Mutational analysis of a minibinder against an Anaerobacillus alkaline-shock protein

The target was an alkaline-shock protein from Anaerobacillus, possibly a single domain of it. Its site comprised an exposed strand edge, adjoining loops and a largely hydrophobic helical surface.

Target sequence: MLKKGLEYGTVYIFDEVIKLITKVAITEIEGVESSSSLIKGNFFKTLKGNYRSINVNCESCDSVCVDVTVGIYYGKNIPQVIKELQEAIKNHIEIFTGFQVEEINVLVNEIIIEE

The 72-residue starting binder paired its first strand with that edge and touched the surrounding surface with two helices.

Starting sequence: QNLLEILDEALRKAYELAKKKGFKPPNFEIEIYVEGVRISAEDEKEHSDESLEEIYEPITRVMKEIQELLKQ

Structure prediction before any mutation:
Amino acid sequence: MLKKGLEYGTVYIFDEVIKLITKVAITEIEGVESSSSLIKGNFFKTLKGNYRSINVNCESCDSVCVDVTVGIYYGKNIPQVIKELQEAIKNHIEIFTGFQVEEINVLVNEIIIEE
Amino acid sequence: QNLLEILDEALRKAYELAKKKGFKPPNFEIEIYVEGVRISAEDEKEHSDESLEEIYEPITRVMKEIQELLKQ
Repeated sequence: MLKKGLEYGTVYIFDEVIKLITKVAITEIEGVESSSSLIKGNFFKTLKGNYRSINVNCESCDSVCVDVTVGIYYGKNIPQVIKELQEAIKNHIEIFTGFQVEEINVLVNEIIIEE
Repeated sequence: QNLLEILDEALRKAYELAKKKGFKPPNFEIEIYVEGVRISAEDEKEHSDESLEEIYEPITRVMKEIQELLKQ
């Protein structure tokens, strides 16, 4: 839970709000899969639990670290997509909330090939 | 305009309204979660419910604005 002391009161933002903002930011980048929905015919990946994830770390009052695990579709420039993800997530969080983002970590756990 | 700026302005207005009415300004706490916004005052037990509603009005007015931002 993020916390910011202001002159006339204190504001608290729950991590789930930051996760929602992050999900929205991810949708702006083409070729990224962020959902943990059942994957076609891959029962064992589903059993491993949260195959895709968004985790928020709030170690300080006004600093945010976000860890995301995503899939990227085949044929995309992965380093460029990661850079675009980091920029989009940081900008959405800072513009919407006013809190500062310390780092955005992106883990790519699948290269997705559509049949 | 971000959430901190909106809330800072609303908190300032609520503080000034409390002082204008002769109340001890409470120390407001605002919690933002996915379903909406919750407000409370640290000294809430020292005020009547009717007095607190008047002091909360500037903050309550922006709650719908914040909910619309969360839907984007």

All structures and outcomes here were predicted rather than measured, and real binding may differ. Each trial mutated the best binder so far, called the template, and was compared with it.

1. The first trial combined p.Asn2Tyr, p.Leu4Ile and p.Leu11Met. Asn2 had touched target Thr97 and Gly98. In the first helix, Leu4 had contacted target Lys4, Val11, Gly98 and Phe99, and Leu11 target Tyr8 and Gly9. The set was predicted to diminish binding. The variant could not be placed reliably on the target, leaving the cause unresolved.

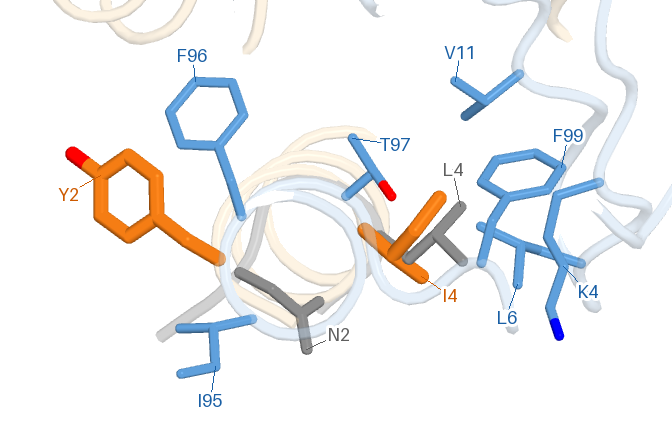
Binder p.Leu4Ile and p.Asn2Tyr near target Lys4, Val11, Thr97 and Phe99, with old side chains gray, new ones orange and target residues blue. In every panel, a dashed line is a polar contact in that particular model; the discussion ignores those that don't recur across predictions.

2. Mutations p.Leu3Lys and p.Leu70Val replaced a leucine in each helix. Both had rested against target Phe96, and Leu3 also against Thr97. The pair was computed to be strongly unfavorable, and no dependable binding geometry emerged. Adding a charge and shortening a side chain may have spoiled coverage of this hydrophobic patch.

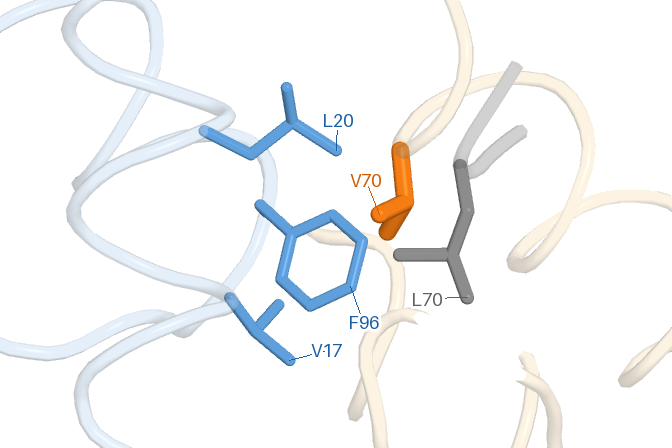
Binder p.Leu70Val near target Val17, Leu20 and Phe96.

3. Next, p.Leu3Lys was paired with p.Leu11His, altering the leucines beside target Phe96 and Tyr8, respectively. Predicted binding diminished sharply, and the binder's placement was uncertain. Either polar replacement could have disrupted nonpolar packing.

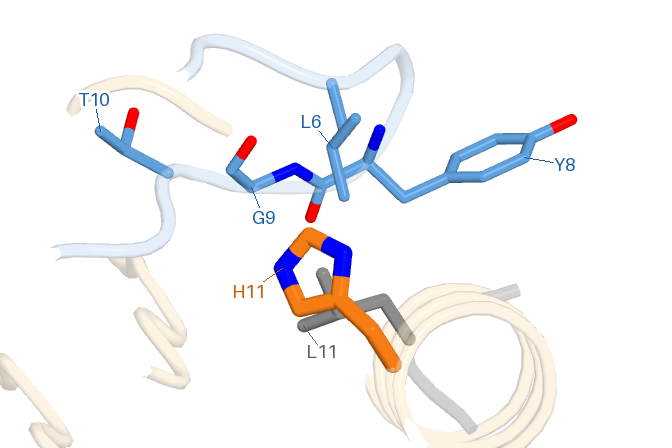
Binder p.Leu11His, superimposed on the template's pose, near target Leu6, Tyr8, Gly9 and Thr10.

4. Mutations p.Arg12Tyr and p.Ile32Asn changed a helix residue touching target Tyr8 and a strand residue touching target Ile13. The result was computed to be unfavorable. Binder Tyr12 still met Tyr8. Asn32 kept the backbone hydrogen bonds to target Tyr12 and Phe14 and added a bond to the former's backbone, but lost the Ile13 contact. The extra bond may not have repaid the loss of hydrophobic packing.

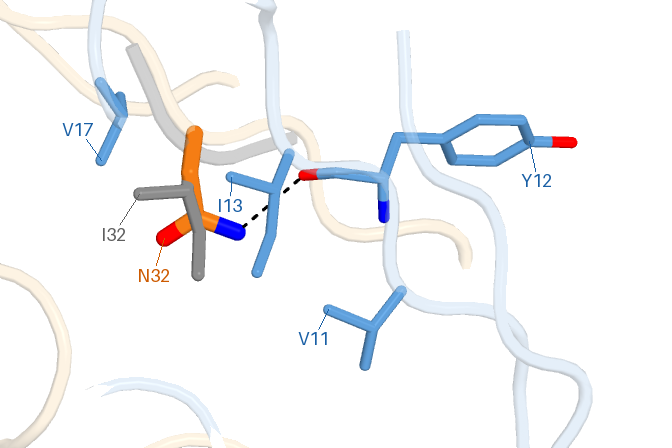
Binder p.Ile32Asn near target Val11, Tyr12, Ile13 and Val17.

5. This trial joined p.Tyr33Phe, on the strand against target Phe14, with p.Met63Ala, at a second-helix position lacking stable target contact. The pair was predicted to boost binding and entered the template. Phe33 still lay against Phe14, and Ala63 remained off the interface. A ring without the hydroxyl may have suited that nonpolar neighbor, although neither mutation was tested alone.

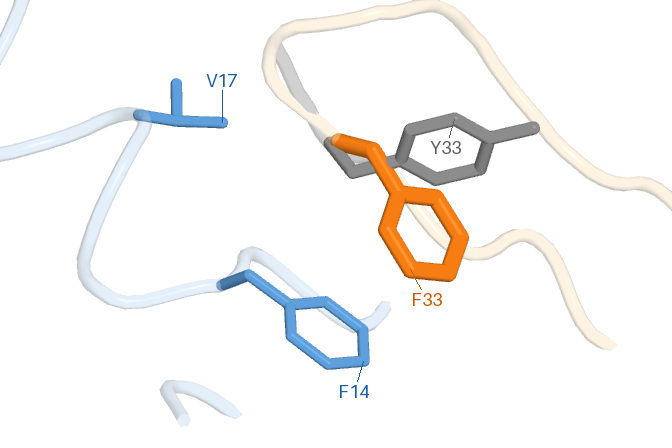
Binder p.Tyr33Phe near target Phe14 and Val17.

6. Mutations p.Leu3Ala, p.Tyr15Ala and p.Ile39Val shortened three side chains. Leu3 had touched target Phe96 and Thr97, and Tyr15 target Tyr8, while second-strand Ile39 had no regular target partner. Computed to be favorable, all three were carried forward. Ala3 lost its packing against Phe96 but kept the backbone hydrogen bond. Binder Lys19 now hydrogen-bonded to Tyr8, Pro25 touched that ring, and Leu11 reached target Leu6. Removing the bulky Tyr15 possibly let the target loop settle closer.

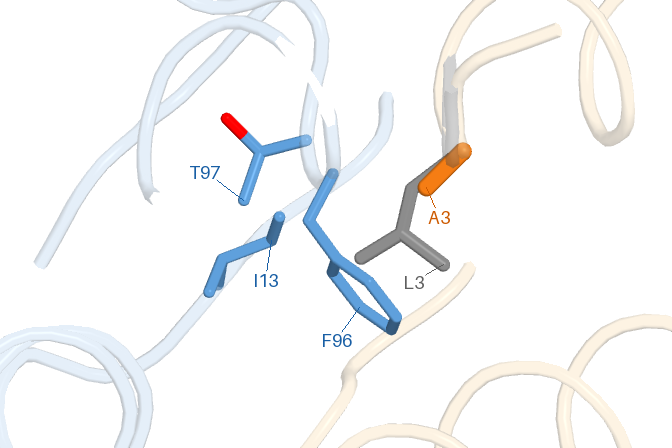
Binder p.Leu3Ala near target Ile13, Phe96 and Thr97.

7. Mutation p.Ala15His, beside target Tyr8, accompanied p.Phe23Tyr, at a loop position outside the interface. Predicted binding was essentially unchanged, and the template stood. His15 touched Tyr8 while binder Lys19 and Pro25 lost hold of it, suggesting an even exchange of contacts.

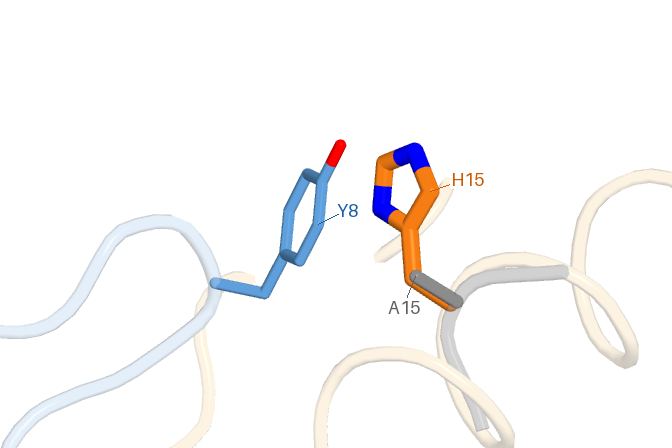
Binder p.Ala15His beside target Tyr8.

8. Mutations p.Arg12Ile and p.Val34His replaced an arginine that had touched target Tyr8 and formed a salt bridge with Glu7, and a loop valine lying against target Glu16 and Val17. The computed effect was neutral, and neither was kept. Ile12 retained only the Tyr8 contact, and His34 shifted to target Leu20. The salt bridge therefore appeared dispensable.

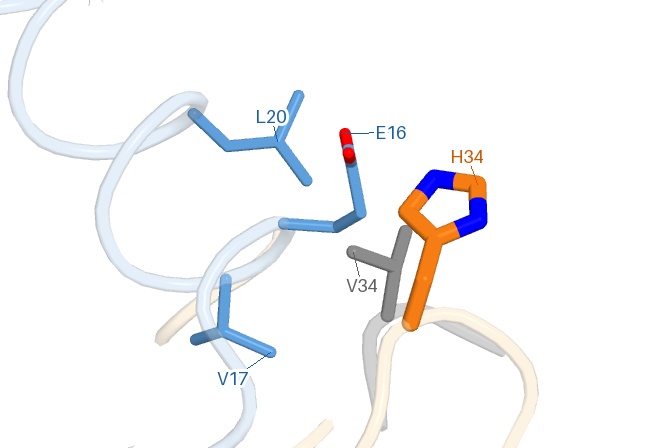
Binder p.Val34His near target Glu16, Val17 and Leu20.

9. Here p.Phe33Tyr restored the hydroxyl beside target Phe14, while p.Arg38Lys and p.Val39Ile altered second-strand residues without lasting target contacts. Together they were predicted to diminish binding. Contacts were unchanged and offered no explanation, though the result agreed with a preference for Phe33.

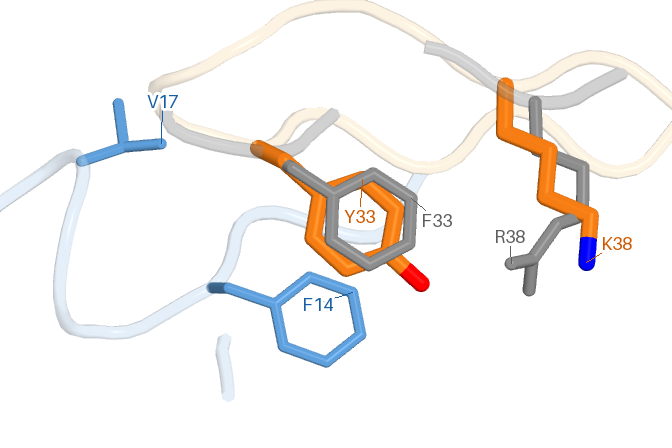
Binder p.Phe33Tyr and p.Arg38Lys, with target Phe14 and Val17.

10. Mutations p.Phe23Tyr and p.Glu57Arg, both outside the interface, came with p.Leu70Phe, whose leucine now touched target Val17, Ile21 and Phe96. Predicted binding stayed about level, so the template was retained. Phe70 additionally reached target Thr97, and the binder strand gained contacts with target Tyr8 and Val11, while Leu11 lost target Gly9. The patch apparently had room for a ring.

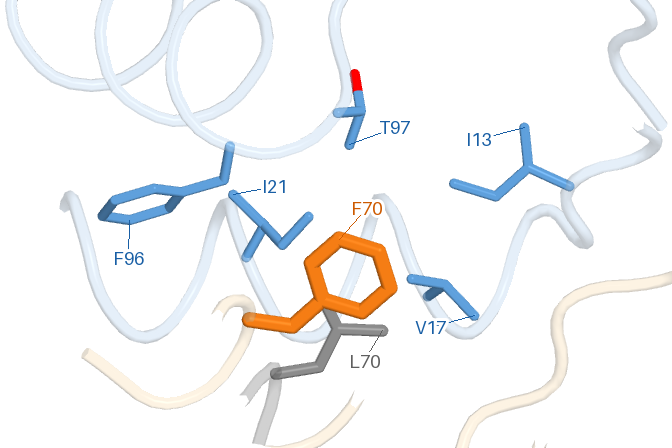
Binder p.Leu70Phe near target Val17, Ile21, Phe96 and Thr97.

11. Mutations p.Leu11Glu and p.Phe33Tyr changed the leucine against target Leu6, Tyr8 and Gly9 and the ring against target Phe14. They were computed to be highly unfavorable. Glu11 lost Leu6, whereas Tyr33 kept Phe14. Partly burying a carboxylate among nonpolar groups probably added to any cost of the tyrosine.

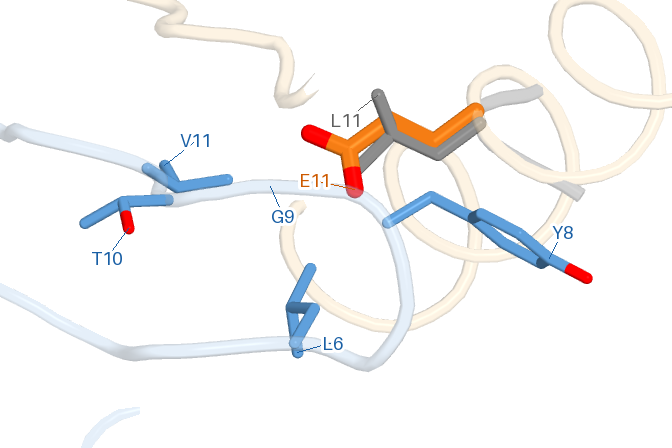
Binder p.Leu11Glu near target Leu6, Tyr8, Gly9 and Val11.

12. Mutation p.Ala3Leu enlarged the residue touching target Thr97, and p.Lys13Glu reversed a first-helix charge outside the interface. The pair was computed to make little difference and was not adopted. Leu3 regained packing against target Phe96, but Leu70 lost target Val17 and Ile21, perhaps offsetting the gain.

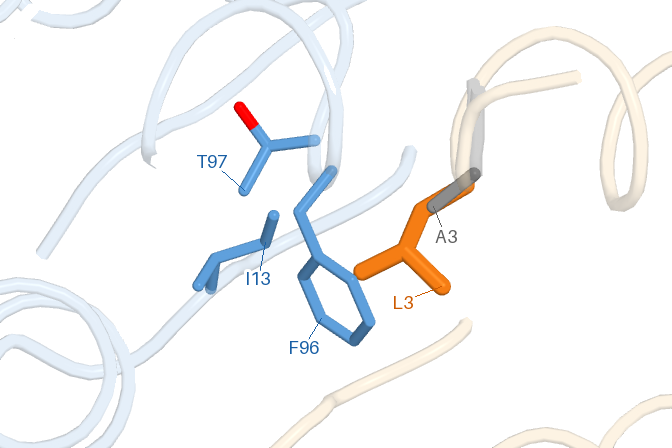
Binder p.Ala3Leu near target Ile13, Phe96 and Thr97.

13. Mutations p.Leu11Met and p.Leu70Phe were combined. Leu11 had contacted target Leu6, Tyr8 and Gly9, and Leu70 target Val17, Ile21 and Phe96. This variant was predicted to boost binding and became the template. Both positions kept their partners, and Phe70 added target Thr97. Binder Asn2, Phe28 and Ile30 gained packing against target Phe96, Tyr8 and Val11, respectively, while Lys19 and Pro25 released Tyr8. Flexible methionine and the larger ring may have fitted well together, since each had appeared without benefit in another combination (trials 1 and 10).

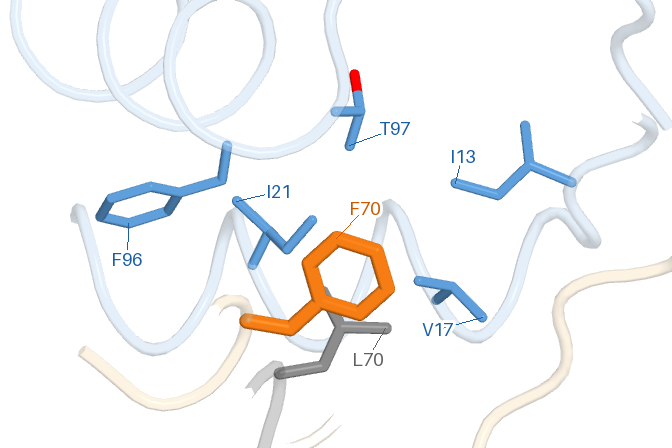
Binder p.Leu70Phe among target Ile13, Val17, Ile21, Phe96 and Thr97.

14. Mutation p.Glu31Leu replaced a strand residue lying across target Tyr12 and Phe14, and p.Ile59Met a second-helix residue off the interface. A large drop in binding was predicted. Leu31 touched the same rings, while target Tyr8 exchanged packing with binder Phe28 for contacts with Lys19 and Pro25. These shifts did not explain so large a loss, and an effect on the binder's own fold remained possible.

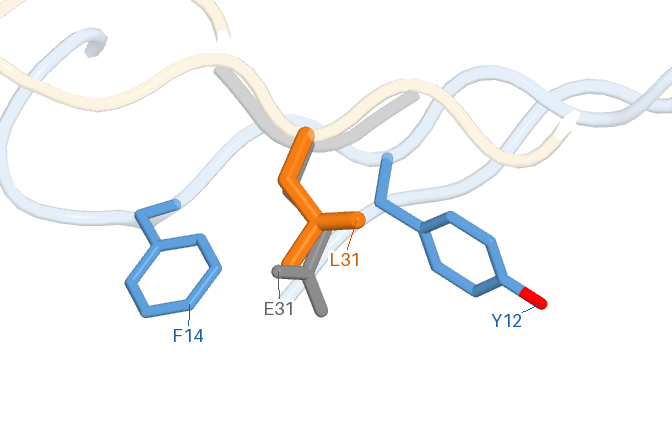
Binder p.Glu31Leu near target Tyr12 and Phe14.

15. Mutations p.Ala3Leu and p.Phe33Tyr reverted the residues touching target Thr97 and Phe14, respectively. The combination was computed to be unfavorable. Leu3 added packing against target Phe96 and Tyr33 kept Phe14, but binder Ile30 and Ile32 lost target Val11. Because Leu3 had been tolerated in trial 12, the tyrosine was the likelier cause.

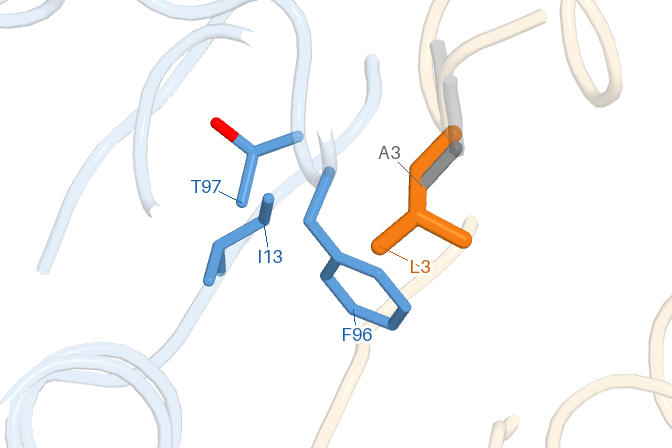
Binder p.Ala3Leu beside target Ile13, Phe96 and Thr97.

16. Mutations p.Ala14Ser and p.Lys64Arg affected one residue in each helix, neither in persistent contact with the target. They were predicted to diminish binding greatly. The new residues also stayed off the interface, yet binder Asn2, Phe28 and Ile32 lost packing against target Phe96, Tyr8 and Val11, despite gains elsewhere. The cause was presumably indirect, perhaps because serine is more polar and less suited to helices than alanine.

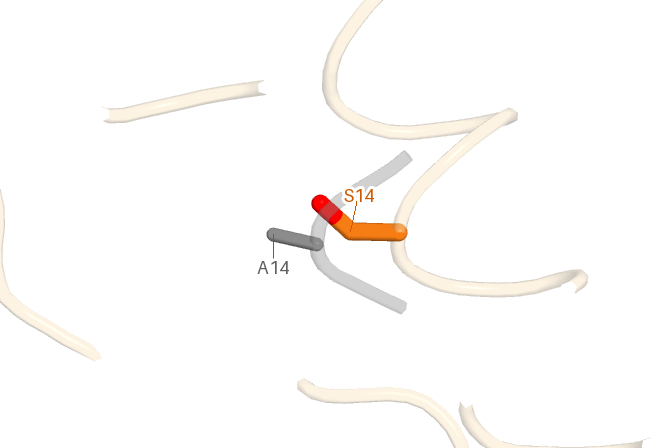
Binder p.Ala14Ser, with no target residue close enough to be drawn.

The best design came from trial 13 and was predicted to bind far better than the starting binder. It carried p.Leu3Ala, p.Leu11Met, p.Tyr15Ala, p.Tyr33Phe, p.Ile39Val, p.Met63Ala and p.Leu70Phe.

Final sequence: QNALEILDEAMRKAAELAKKKGFKPPNFEIEIFVEGVRVSAEDEKEHSDESLEEIYEPITRVAKEIQELFKQ

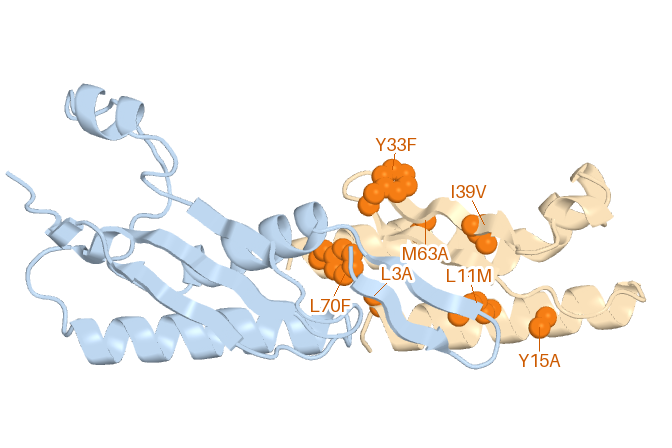
The final complex, with the target pale blue, the binder pale orange and side chains that differ from the start as orange spheres.

Overall, the predictions favored a binder whose Phe28, Ile30 and Ile32 paired through the backbone with target Tyr8, Thr10, Tyr12 and Phe14, flanked by hydrophobic packing. Binder Leu4 and Leu7 covered target Val11. The preferred combination placed methionine at position 11 against target Leu6 and Tyr8, isoleucine at 32 against target Ile13, phenylalanine at 33 against target Phe14, and phenylalanine at 70 against target Val17, Ile21 and Phe96. Alanine sufficed at binder positions 3 and 15, and positions 12 and 34 tolerated some change.

The predictions disfavored binders carrying lysine at 3, polar or charged residues at 11, asparagine at 32, tyrosine at 33 or valine at 70. They also disfavored Leu31 with Met59 and Ser14 with Arg64, the latter pair suggesting that residues outside the interface mattered too. Because mutations were always tested in groups, each single-position preference remained an inference.